Engineer: This site on a hemerythrin domain-containing protein from Oxalobacteraceae mixes hydrophobic side chains with lysines and glutamates, mostly on helices. A binder has to cover the greasy parts without stranding charges away from water.

The target is: MTTTVTQDAIALLKADHREAEDLFAQYEKLKDTDKTQEKFEIAKKVCGALLIHMEIEEKLFYPRVRGAVHDDDLVNEAVVEHAGAKELIEQLGALKPDDPMFDAKIKVLSEQIEHHVEEEEKEMFPKAETSGLNLDQLGEELFTAKNKLRVEHGMPPA

The starting nanobody is: QVQLVESGGGLVQAGGSLRLSCAASGSISSTYQMGWYRQAPGKQRELVAAIYRNGDTDYADSVKGRFTISRDNAKNTVYLQMNSLKPGDTAVYYCNLFTLSRRASREYWGQGTQVTVSS

This is the structural model for those sequences.
């Protein structure tokens, strides 16, 4: 190991997936409760993290994968799945946290993200790992972009 | 970048009133949901009142009937009228603006204004 602290691109993206999964699990423990403010704070965190995650994938990761893996269908499907998730996030942003549909939309979002994550980790990421991509350099680029977006969105650096 | 400027805090006797104001300066990409949070020493920051895009409001149970949030959309300003103040209302009050859209989640905080309610 070269003592660089930055994870490679795949490790960084998987860490984002684990963060989203943990936040969705925290929400699920509360969904049948009247702890509306706690649920809303979790929803803000997961939606914010997902938007940043999807942006760094679309701007940096997916173009590199498309060029190296030569499987446009995998990348195209992932982008379409991102669009579906973004639409649900838009709808959540228009609801009060105690709206009857809020829990339902979080549940559907979590299911769409679960499917998306499974496809990436089982299909796309293994192909990227064997493609000759410089995943260490891409990881540094993703980390830098993620921190910039977190600042722009009012979040602390990663 | 949006800046939030709070005013109206200070020292007040129990039973008194204060009116907090928070003006958003600069451009934002979507409309605002604005609110007031407070943090007393040794406690976590808590929501006091929120006003949503559609004009609906929410209040913490501890302030219902005493506090009123309102908004002037033309000025991007939110107000908190605080009546019947109690020593337990002593805290730093923070203005918050939050937006969530398919493009971005953005949250902005003011620097805070001290409210001290003496018995």

Analyst: Numbering runs sequentially along each chain, with no antibody scheme. Every structure, gain, loss and tie here is computed rather than measured. Each trial alters the best design so far, the incumbent, and is compared with it.

Engineer: In the binder's CDR3, Glu107 forms a salt bridge with target Lys44 and a backbone hydrogen bond with target His153. Does threonine in place of Glu107 favour or disfavour predicted binding?

Analyst: It disfavours it. The backbone bond survives, but the salt bridge goes, which probably explains the cost of a short, neutral side chain.

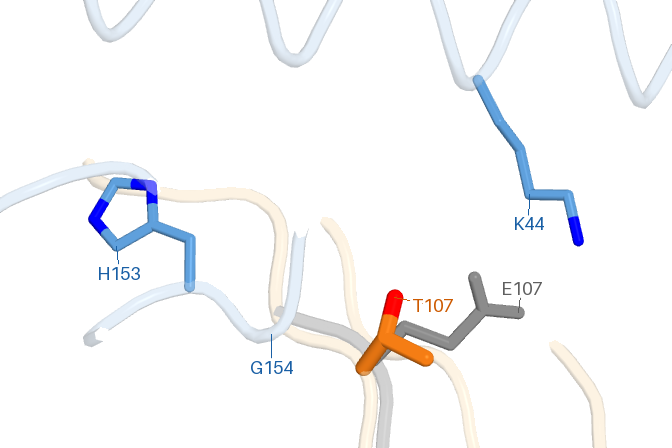
Threonine (orange) in place of binder Glu107 (gray), with target Lys44, His153 and Gly154 in blue. The close-ups each come from a single predicted structure, whose polar contacts are dashed; a bond that most other predictions lack is treated as absent in the text.

Engineer: Phe98 in CDR3 rests against target Phe40 and Lys44. With proline in place of Phe98, does the modelled hold change?

Analyst: Yes, it is predicted to loosen greatly, and no reliable pose emerges. Proline removes the aromatic surface and may also distort the loop's base.

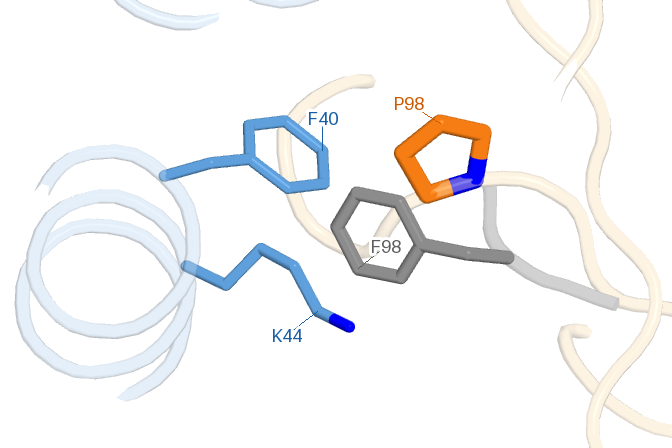
Proline in place of binder Phe98, with target Phe40 and Lys44.

Engineer: Leu100 in CDR3 touches target Ile89, Leu92 and Gly93. Is the binder predicted to be stronger or weaker with isoleucine in place of Leu100?

Analyst: Weaker. Isoleucine meets target Cys47 and Ile89 but leaves Leu92 and Gly93. Binder Tyr37 gains a hydrogen bond to target Glu41, while binder Arg102 loses its backbone bond to target Glu90. Shape seems to matter, since both isomers are hydrophobic.

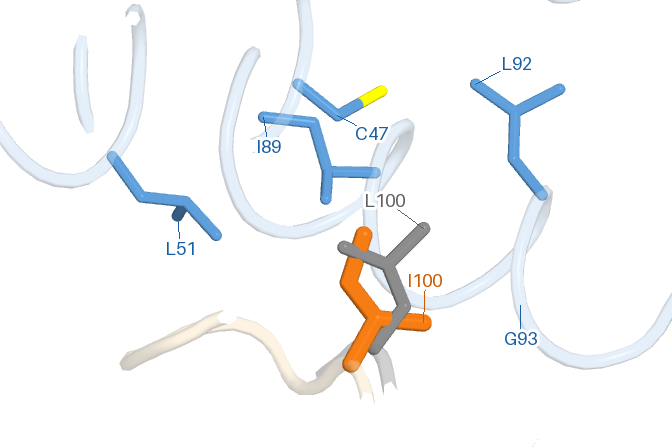
Isoleucine in place of binder Leu100, with target Cys47, Ile89, Leu92 and Gly93.

Engineer: What is tyrosine in place of Leu100 likely to do against that same patch?

Analyst: Sharply diminish predicted binding. There is no trustworthy pose to inspect, but the ring and its hydroxyl may be too bulky for the space.

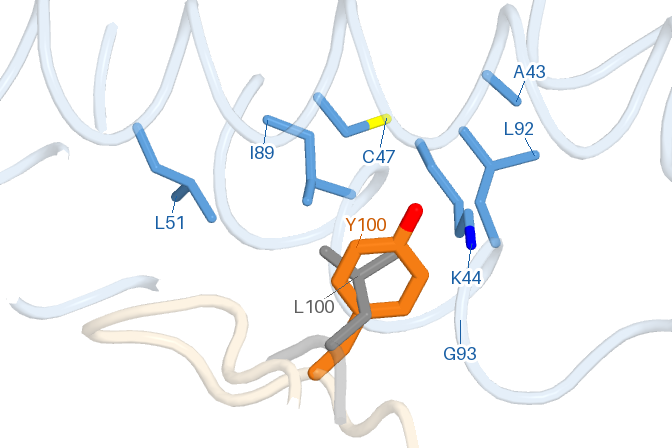
Tyrosine in place of binder Leu100, with target Cys47, Ile89, Leu92 and Gly93.

Engineer: Tyr52 in CDR2 lies against target Lys96 and Pro97. Is modelled binding impaired by methionine in place of Tyr52?

Analyst: Yes, it is impaired. Methionine keeps only Pro97. Binder Asp58 loses its salt bridge to target Lys96, and binder Ala104 leaves target His153. A flat ring may support the lysine better than a flexible chain does.

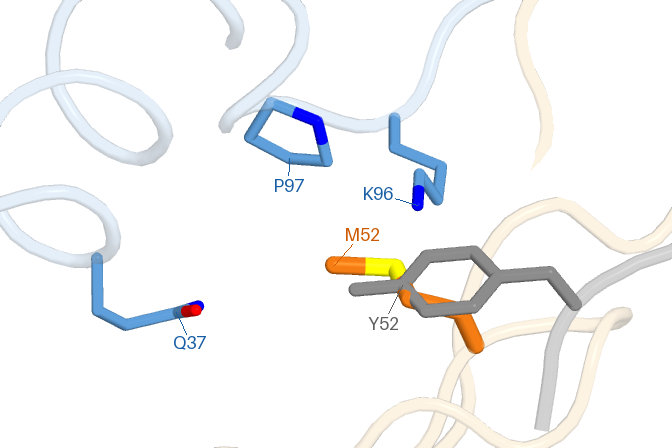
Methionine in place of binder Tyr52, with target Lys96 and Pro97.

Engineer: Arg102 in CDR3 touches target Lys86 and Glu90, pairs with Glu87's charge and makes a backbone hydrogen bond to Glu90. Do the predictions favour tyrosine in place of Arg102?

Analyst: They strongly disfavour it, and the binder finds no dependable placement. Removing a positive charge beside the target's glutamates is a plausible cause.

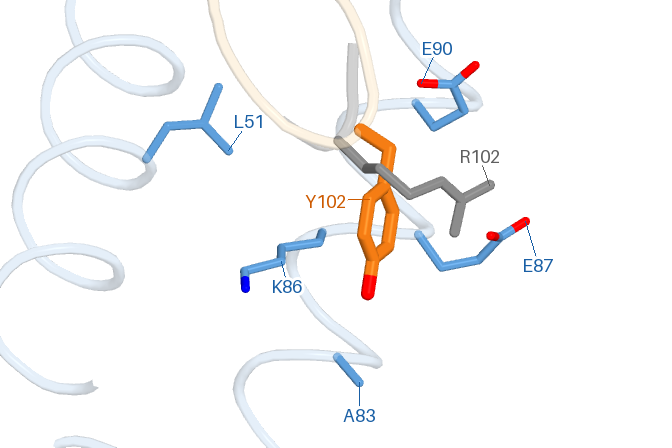
Tyrosine in place of binder Arg102, with target Lys86, Glu87 and Glu90.

Engineer: Asp56 in CDR2 contacts target Lys96. Does asparagine in place of Asp56 change the expected hold?

Analyst: Yes, the binder is predicted to hold less well. Asparagine still touches Lys96, though binder Ala104 loses target His153. The acid may offer the lysine useful attraction even without a salt bridge.

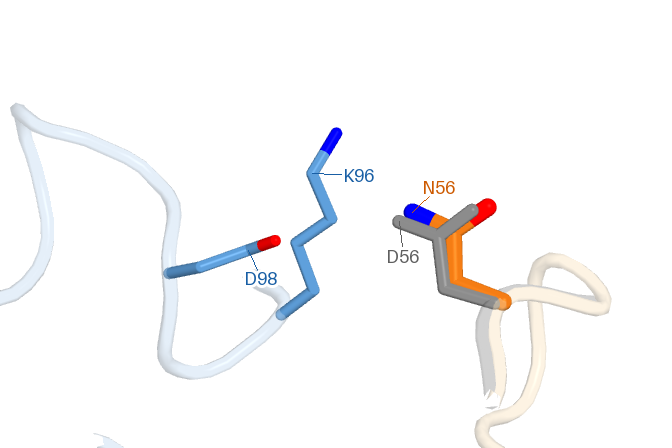
Asparagine in place of binder Asp56, the old binder overlaid on the new pose, with target Lys96 and Asp98.

Engineer: Tyr32 in CDR1 has no consistent target contact. Does tryptophan in place of Tyr32 make a stronger or weaker predicted binder?

Analyst: Stronger, and it becomes the incumbent. Tryptophan reaches target Phe40, Ala43, Lys44, Leu92, Gly93 and Phe102, and hydrogen-bonds to the backbone of Leu92 and Leu95. The larger ring probably fills unused space while satisfying its NH.

Binder Gln33 and Tyr37 gain hydrogen bonds to target Gln37 and Glu41 respectively, and binder Tyr52 reaches target Phe40. Binder Leu100 loses target Leu92, and binder Ala104 loses target His153.

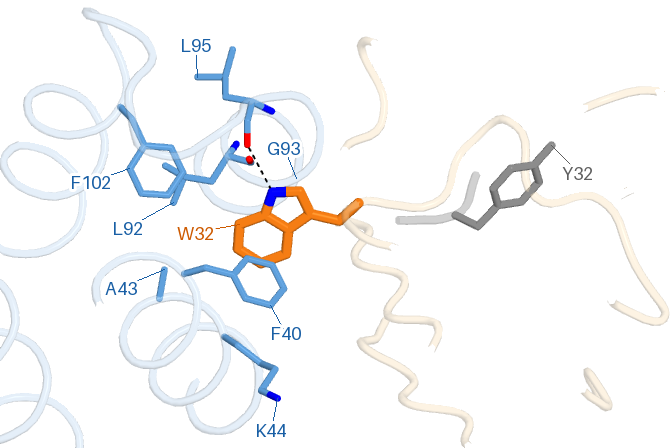
Tryptophan in place of binder Tyr32, the old binder overlaid on the new pose, with target Phe40, Leu92, Leu95 and Phe102.

Engineer: Asp58 in CDR2 now touches target Thr36 and salt-bridges to target Lys96. What is isoleucine in place of Asp58 likely to do?

Analyst: Diminish predicted binding. The Thr36 contact stays, but the bridge disappears and binder Phe98 loses target Phe40. Hydrocarbon apparently cannot make up for the charge pair.

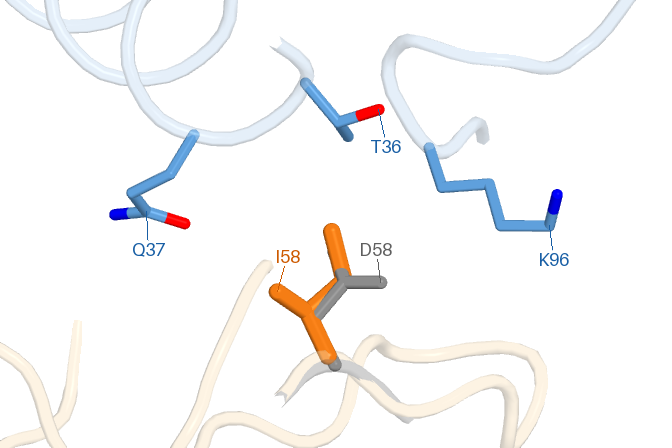
Isoleucine in place of binder Asp58, with target Thr36 and Lys96.

Engineer: With Trp32 present, binder Leu100 touches target Cys47, Ile89 and Gly93. Does tyrosine in place of Leu100 impair computed binding in this setting?

Analyst: Yes, severely, again without a credible pose. The repeat suggests that crowding here persists whichever residue the binder has at position 32.

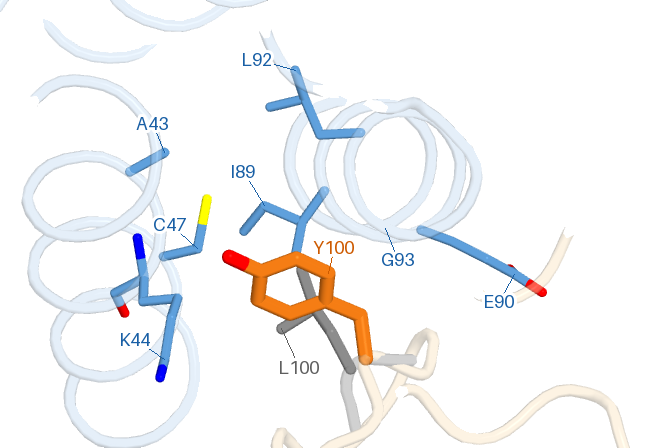
Tyrosine in place of binder Leu100, with target Cys47, Ile89 and Gly93.

Engineer: Binder Tyr52 now contacts target Phe40, Lys96 and Pro97. Does glutamate in place of Tyr52 favour or disfavour predicted binding?

Analyst: It heavily disfavours it. Glutamate keeps only Lys96 and sits near target Asp98. Target Lys96 gains a contact with binder Asn54 and a salt bridge with Asp56, but loses its bonds to binder Thr57 and Asp58. Lost ring packing and repulsion between acids probably outweigh the gains.

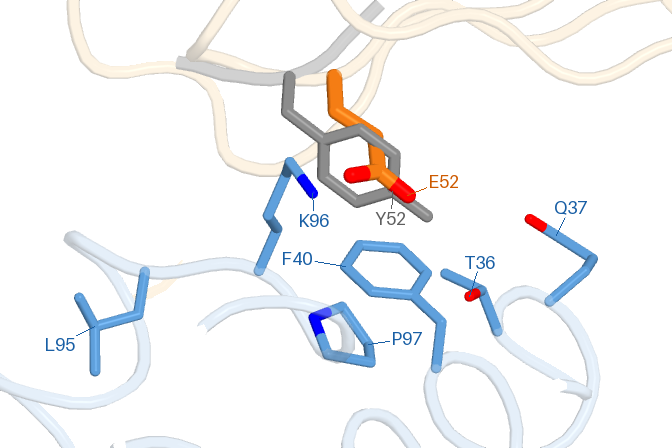
Glutamate in place of binder Tyr52, with target Phe40, Lys96 and Pro97.

Engineer: Binder Arg102 lies along target Lys86 and Glu90, now bridging to both Glu87 and Glu90. With leucine in place of Arg102, is the modelled hold any different?

Analyst: Yes, it is predicted to be far poorer. Leucine retains the packing but neither salt bridge, which points to charge as the important feature. Among other shifts, binder Tyr37 loses target Glu41 and binder Leu100 loses target Gly93.

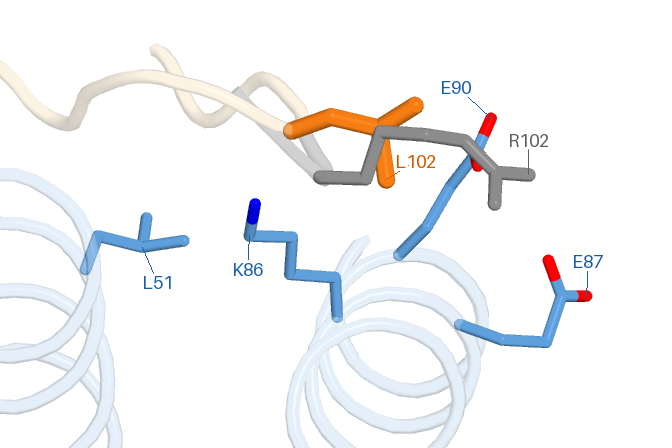
Leucine in place of binder Arg102, with target Lys86, Glu87 and Glu90.

Engineer: Take threonine in place of binder Tyr52, the ring against target Phe40, Lys96 and Pro97. Is expected binding stronger or weaker?

Analyst: Much weaker, with no convincing pose. Threonine has a hydroxyl too, but is probably too short to span that surface.

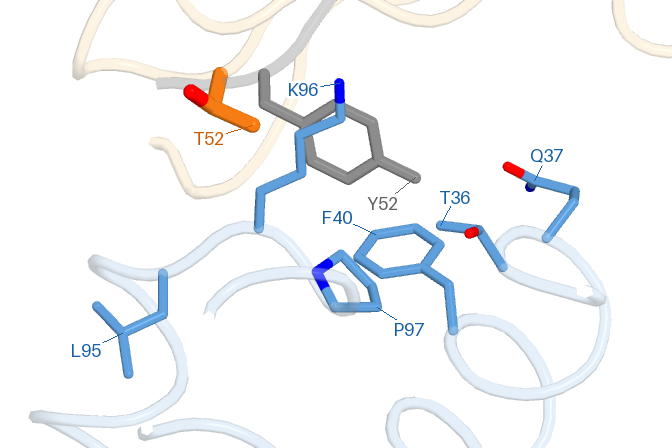
Threonine in place of binder Tyr52, with target Phe40, Lys96 and Pro97.

Engineer: Gln33 in CDR1 hydrogen-bonds to target Gln37 and touches target Phe40. Is predicted binding impaired by arginine in place of Gln33?

Analyst: Not at all; it is enhanced, and the substitution joins the incumbent. Arginine keeps the same partners, while some contacts elsewhere lapse, including binder Arg102's bridge to target Glu90. The contacts do not explain the gain.

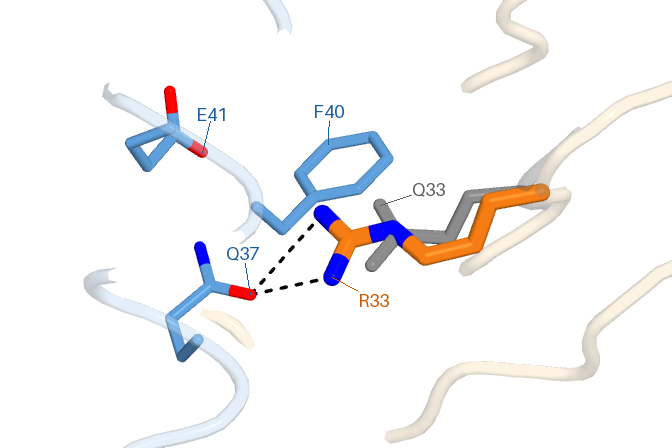
Arginine in place of binder Gln33, with target Gln37, Phe40 and Glu41.

Engineer: Ser105 in CDR3 makes a backbone hydrogen bond to target His153. Does alanine in place of Ser105 favour or disfavour modelled binding?

Analyst: It favours it, so alanine is carried forward. The backbone bond remains. Binder Tyr37 gains a hydrogen bond to target Gln37, binder Arg102 regains its bridge to target Glu90, and target Lys44 trades packing against binder Trp32 for Glu107. The hydroxyl seems dispensable, and alanine may help the loop settle.

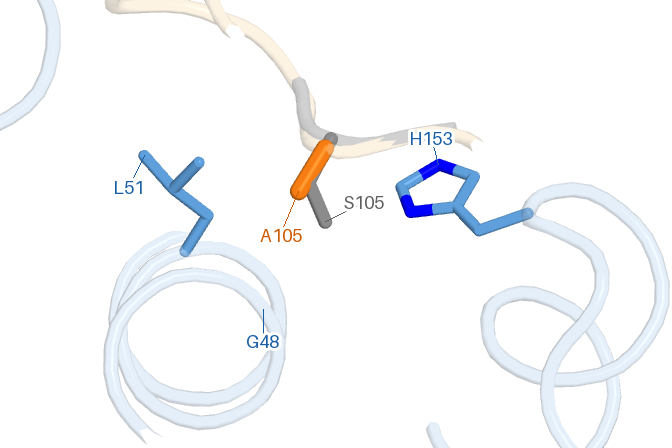
Alanine in place of binder Ser105, with target Gly48, Leu51 and His153.

Engineer: Binder Arg33 bonds to target Gln37 and leans on target Phe40. Does lysine in place of Arg33 alter the computed hold?

Analyst: Yes, it is predicted to weaken greatly. Lysine keeps both contacts, but binder Tyr37 loses its hydrogen bonds to target Gln37 and Glu41, while binder Tyr52 and Asp58 bond to that glutamine. Positive charge alone seems insufficient; arginine's flat guanidinium may better suit this polar network.

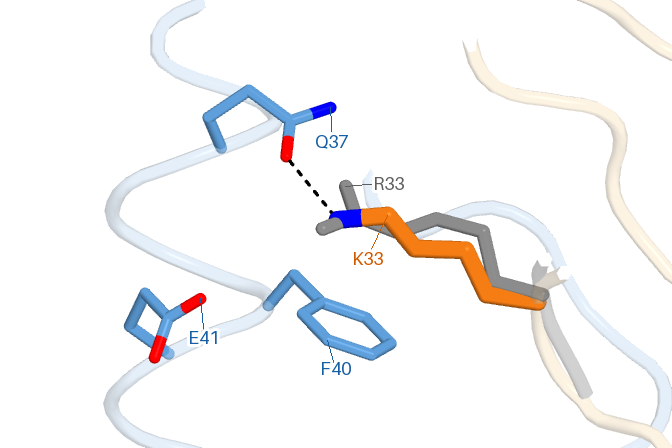
Lysine in place of binder Arg33, with target Gln37, Phe40 and Glu41.

Engineer: Arg53 in CDR2 hydrogen-bonds to the backbone of target Gly93 and touches Ala94. Is the predicted binder stronger or weaker with alanine in place of Arg53?

Analyst: Neither; it is about on par, and the incumbent stays. Alanine only grazes Gly93, so arginine's contacts apparently add little overall.

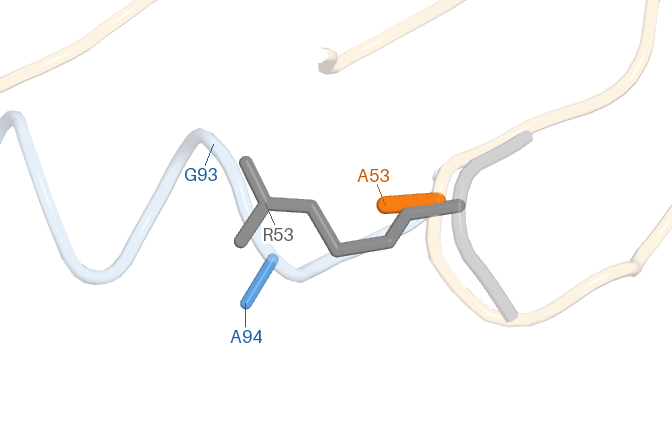
Alanine in place of binder Arg53, with target Gly93 and Ala94.

Engineer: Binder Tyr52 still covers target Phe40, Lys96 and Pro97. What is tryptophan in place of Tyr52 likely to do?

Analyst: Little or nothing to predicted binding, so tyrosine stays. Tryptophan keeps those contacts and adds target Thr36, but framework Tyr37 loses its hydrogen bonds and framework Leu47 leaves target Gln37. Either aromatic ring seems to serve.

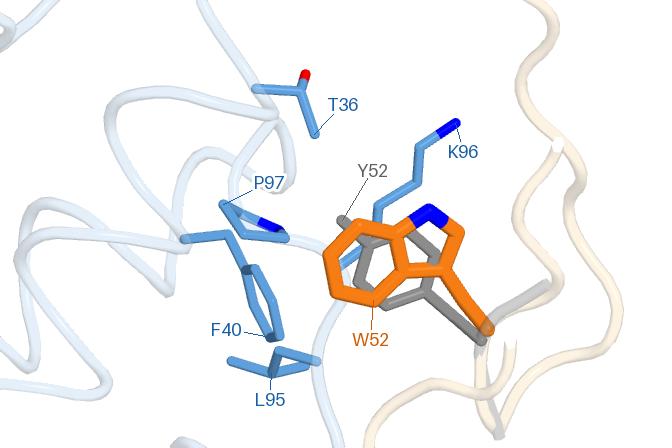
Tryptophan in place of binder Tyr52, with target Thr36, Phe40, Lys96 and Pro97.

Engineer: Which design comes out best overall?

Analyst: The one with tryptophan in place of Tyr32, arginine in place of Gln33 and alanine in place of Ser105. It is predicted to bind far better than the starting design, with a confidently modelled interface.

Its sequence is: QVQLVESGGGLVQAGGSLRLSCAASGSISSTWRMGWYRQAPGKQRELVAAIYRNGDTDYADSVKGRFTISRDNAKNTVYLQMNSLKPGDTAVYYCNLFTLSRRAAREYWGQGTQVTVSS

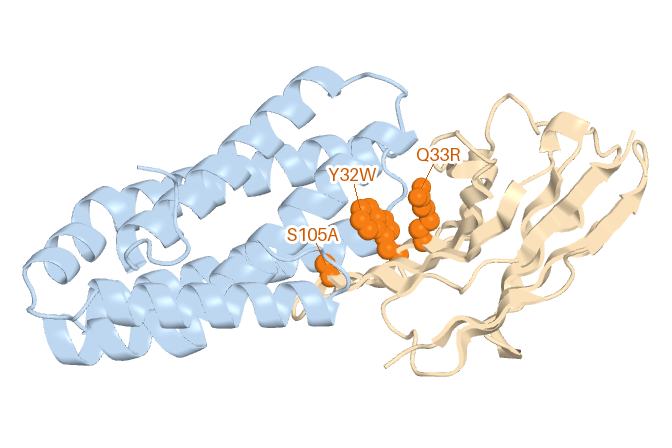
The whole final complex, with the target pale blue, the binder pale orange and the changed side chains as orange spheres.

Engineer: What does this target want from a binder?

Analyst: The predictions favour a closely fitted hydrophobic centre. On the binder, that means tryptophan at 32 against target Phe40 and Phe102, phenylalanine at 98, leucine at 100 against target Ile89, and an aromatic ring at 52 over target Lys96 and Pro97.

Around it, they favour complementary charges: binder Arg102 for target Glu87 and Glu90, binder Glu107 for target Lys44, and binder Asp56 and Asp58 near target Lys96. Arginine does best of the residues tried at binder position 33, alanine beats serine at 105, and 53 tolerates alanine.

They argue against neutralising those charge partners, dropping the ring at 52, or putting proline at 98 or tyrosine at 100. Even conservative substitutions, isoleucine at 100 and lysine at 33, cost predicted binding.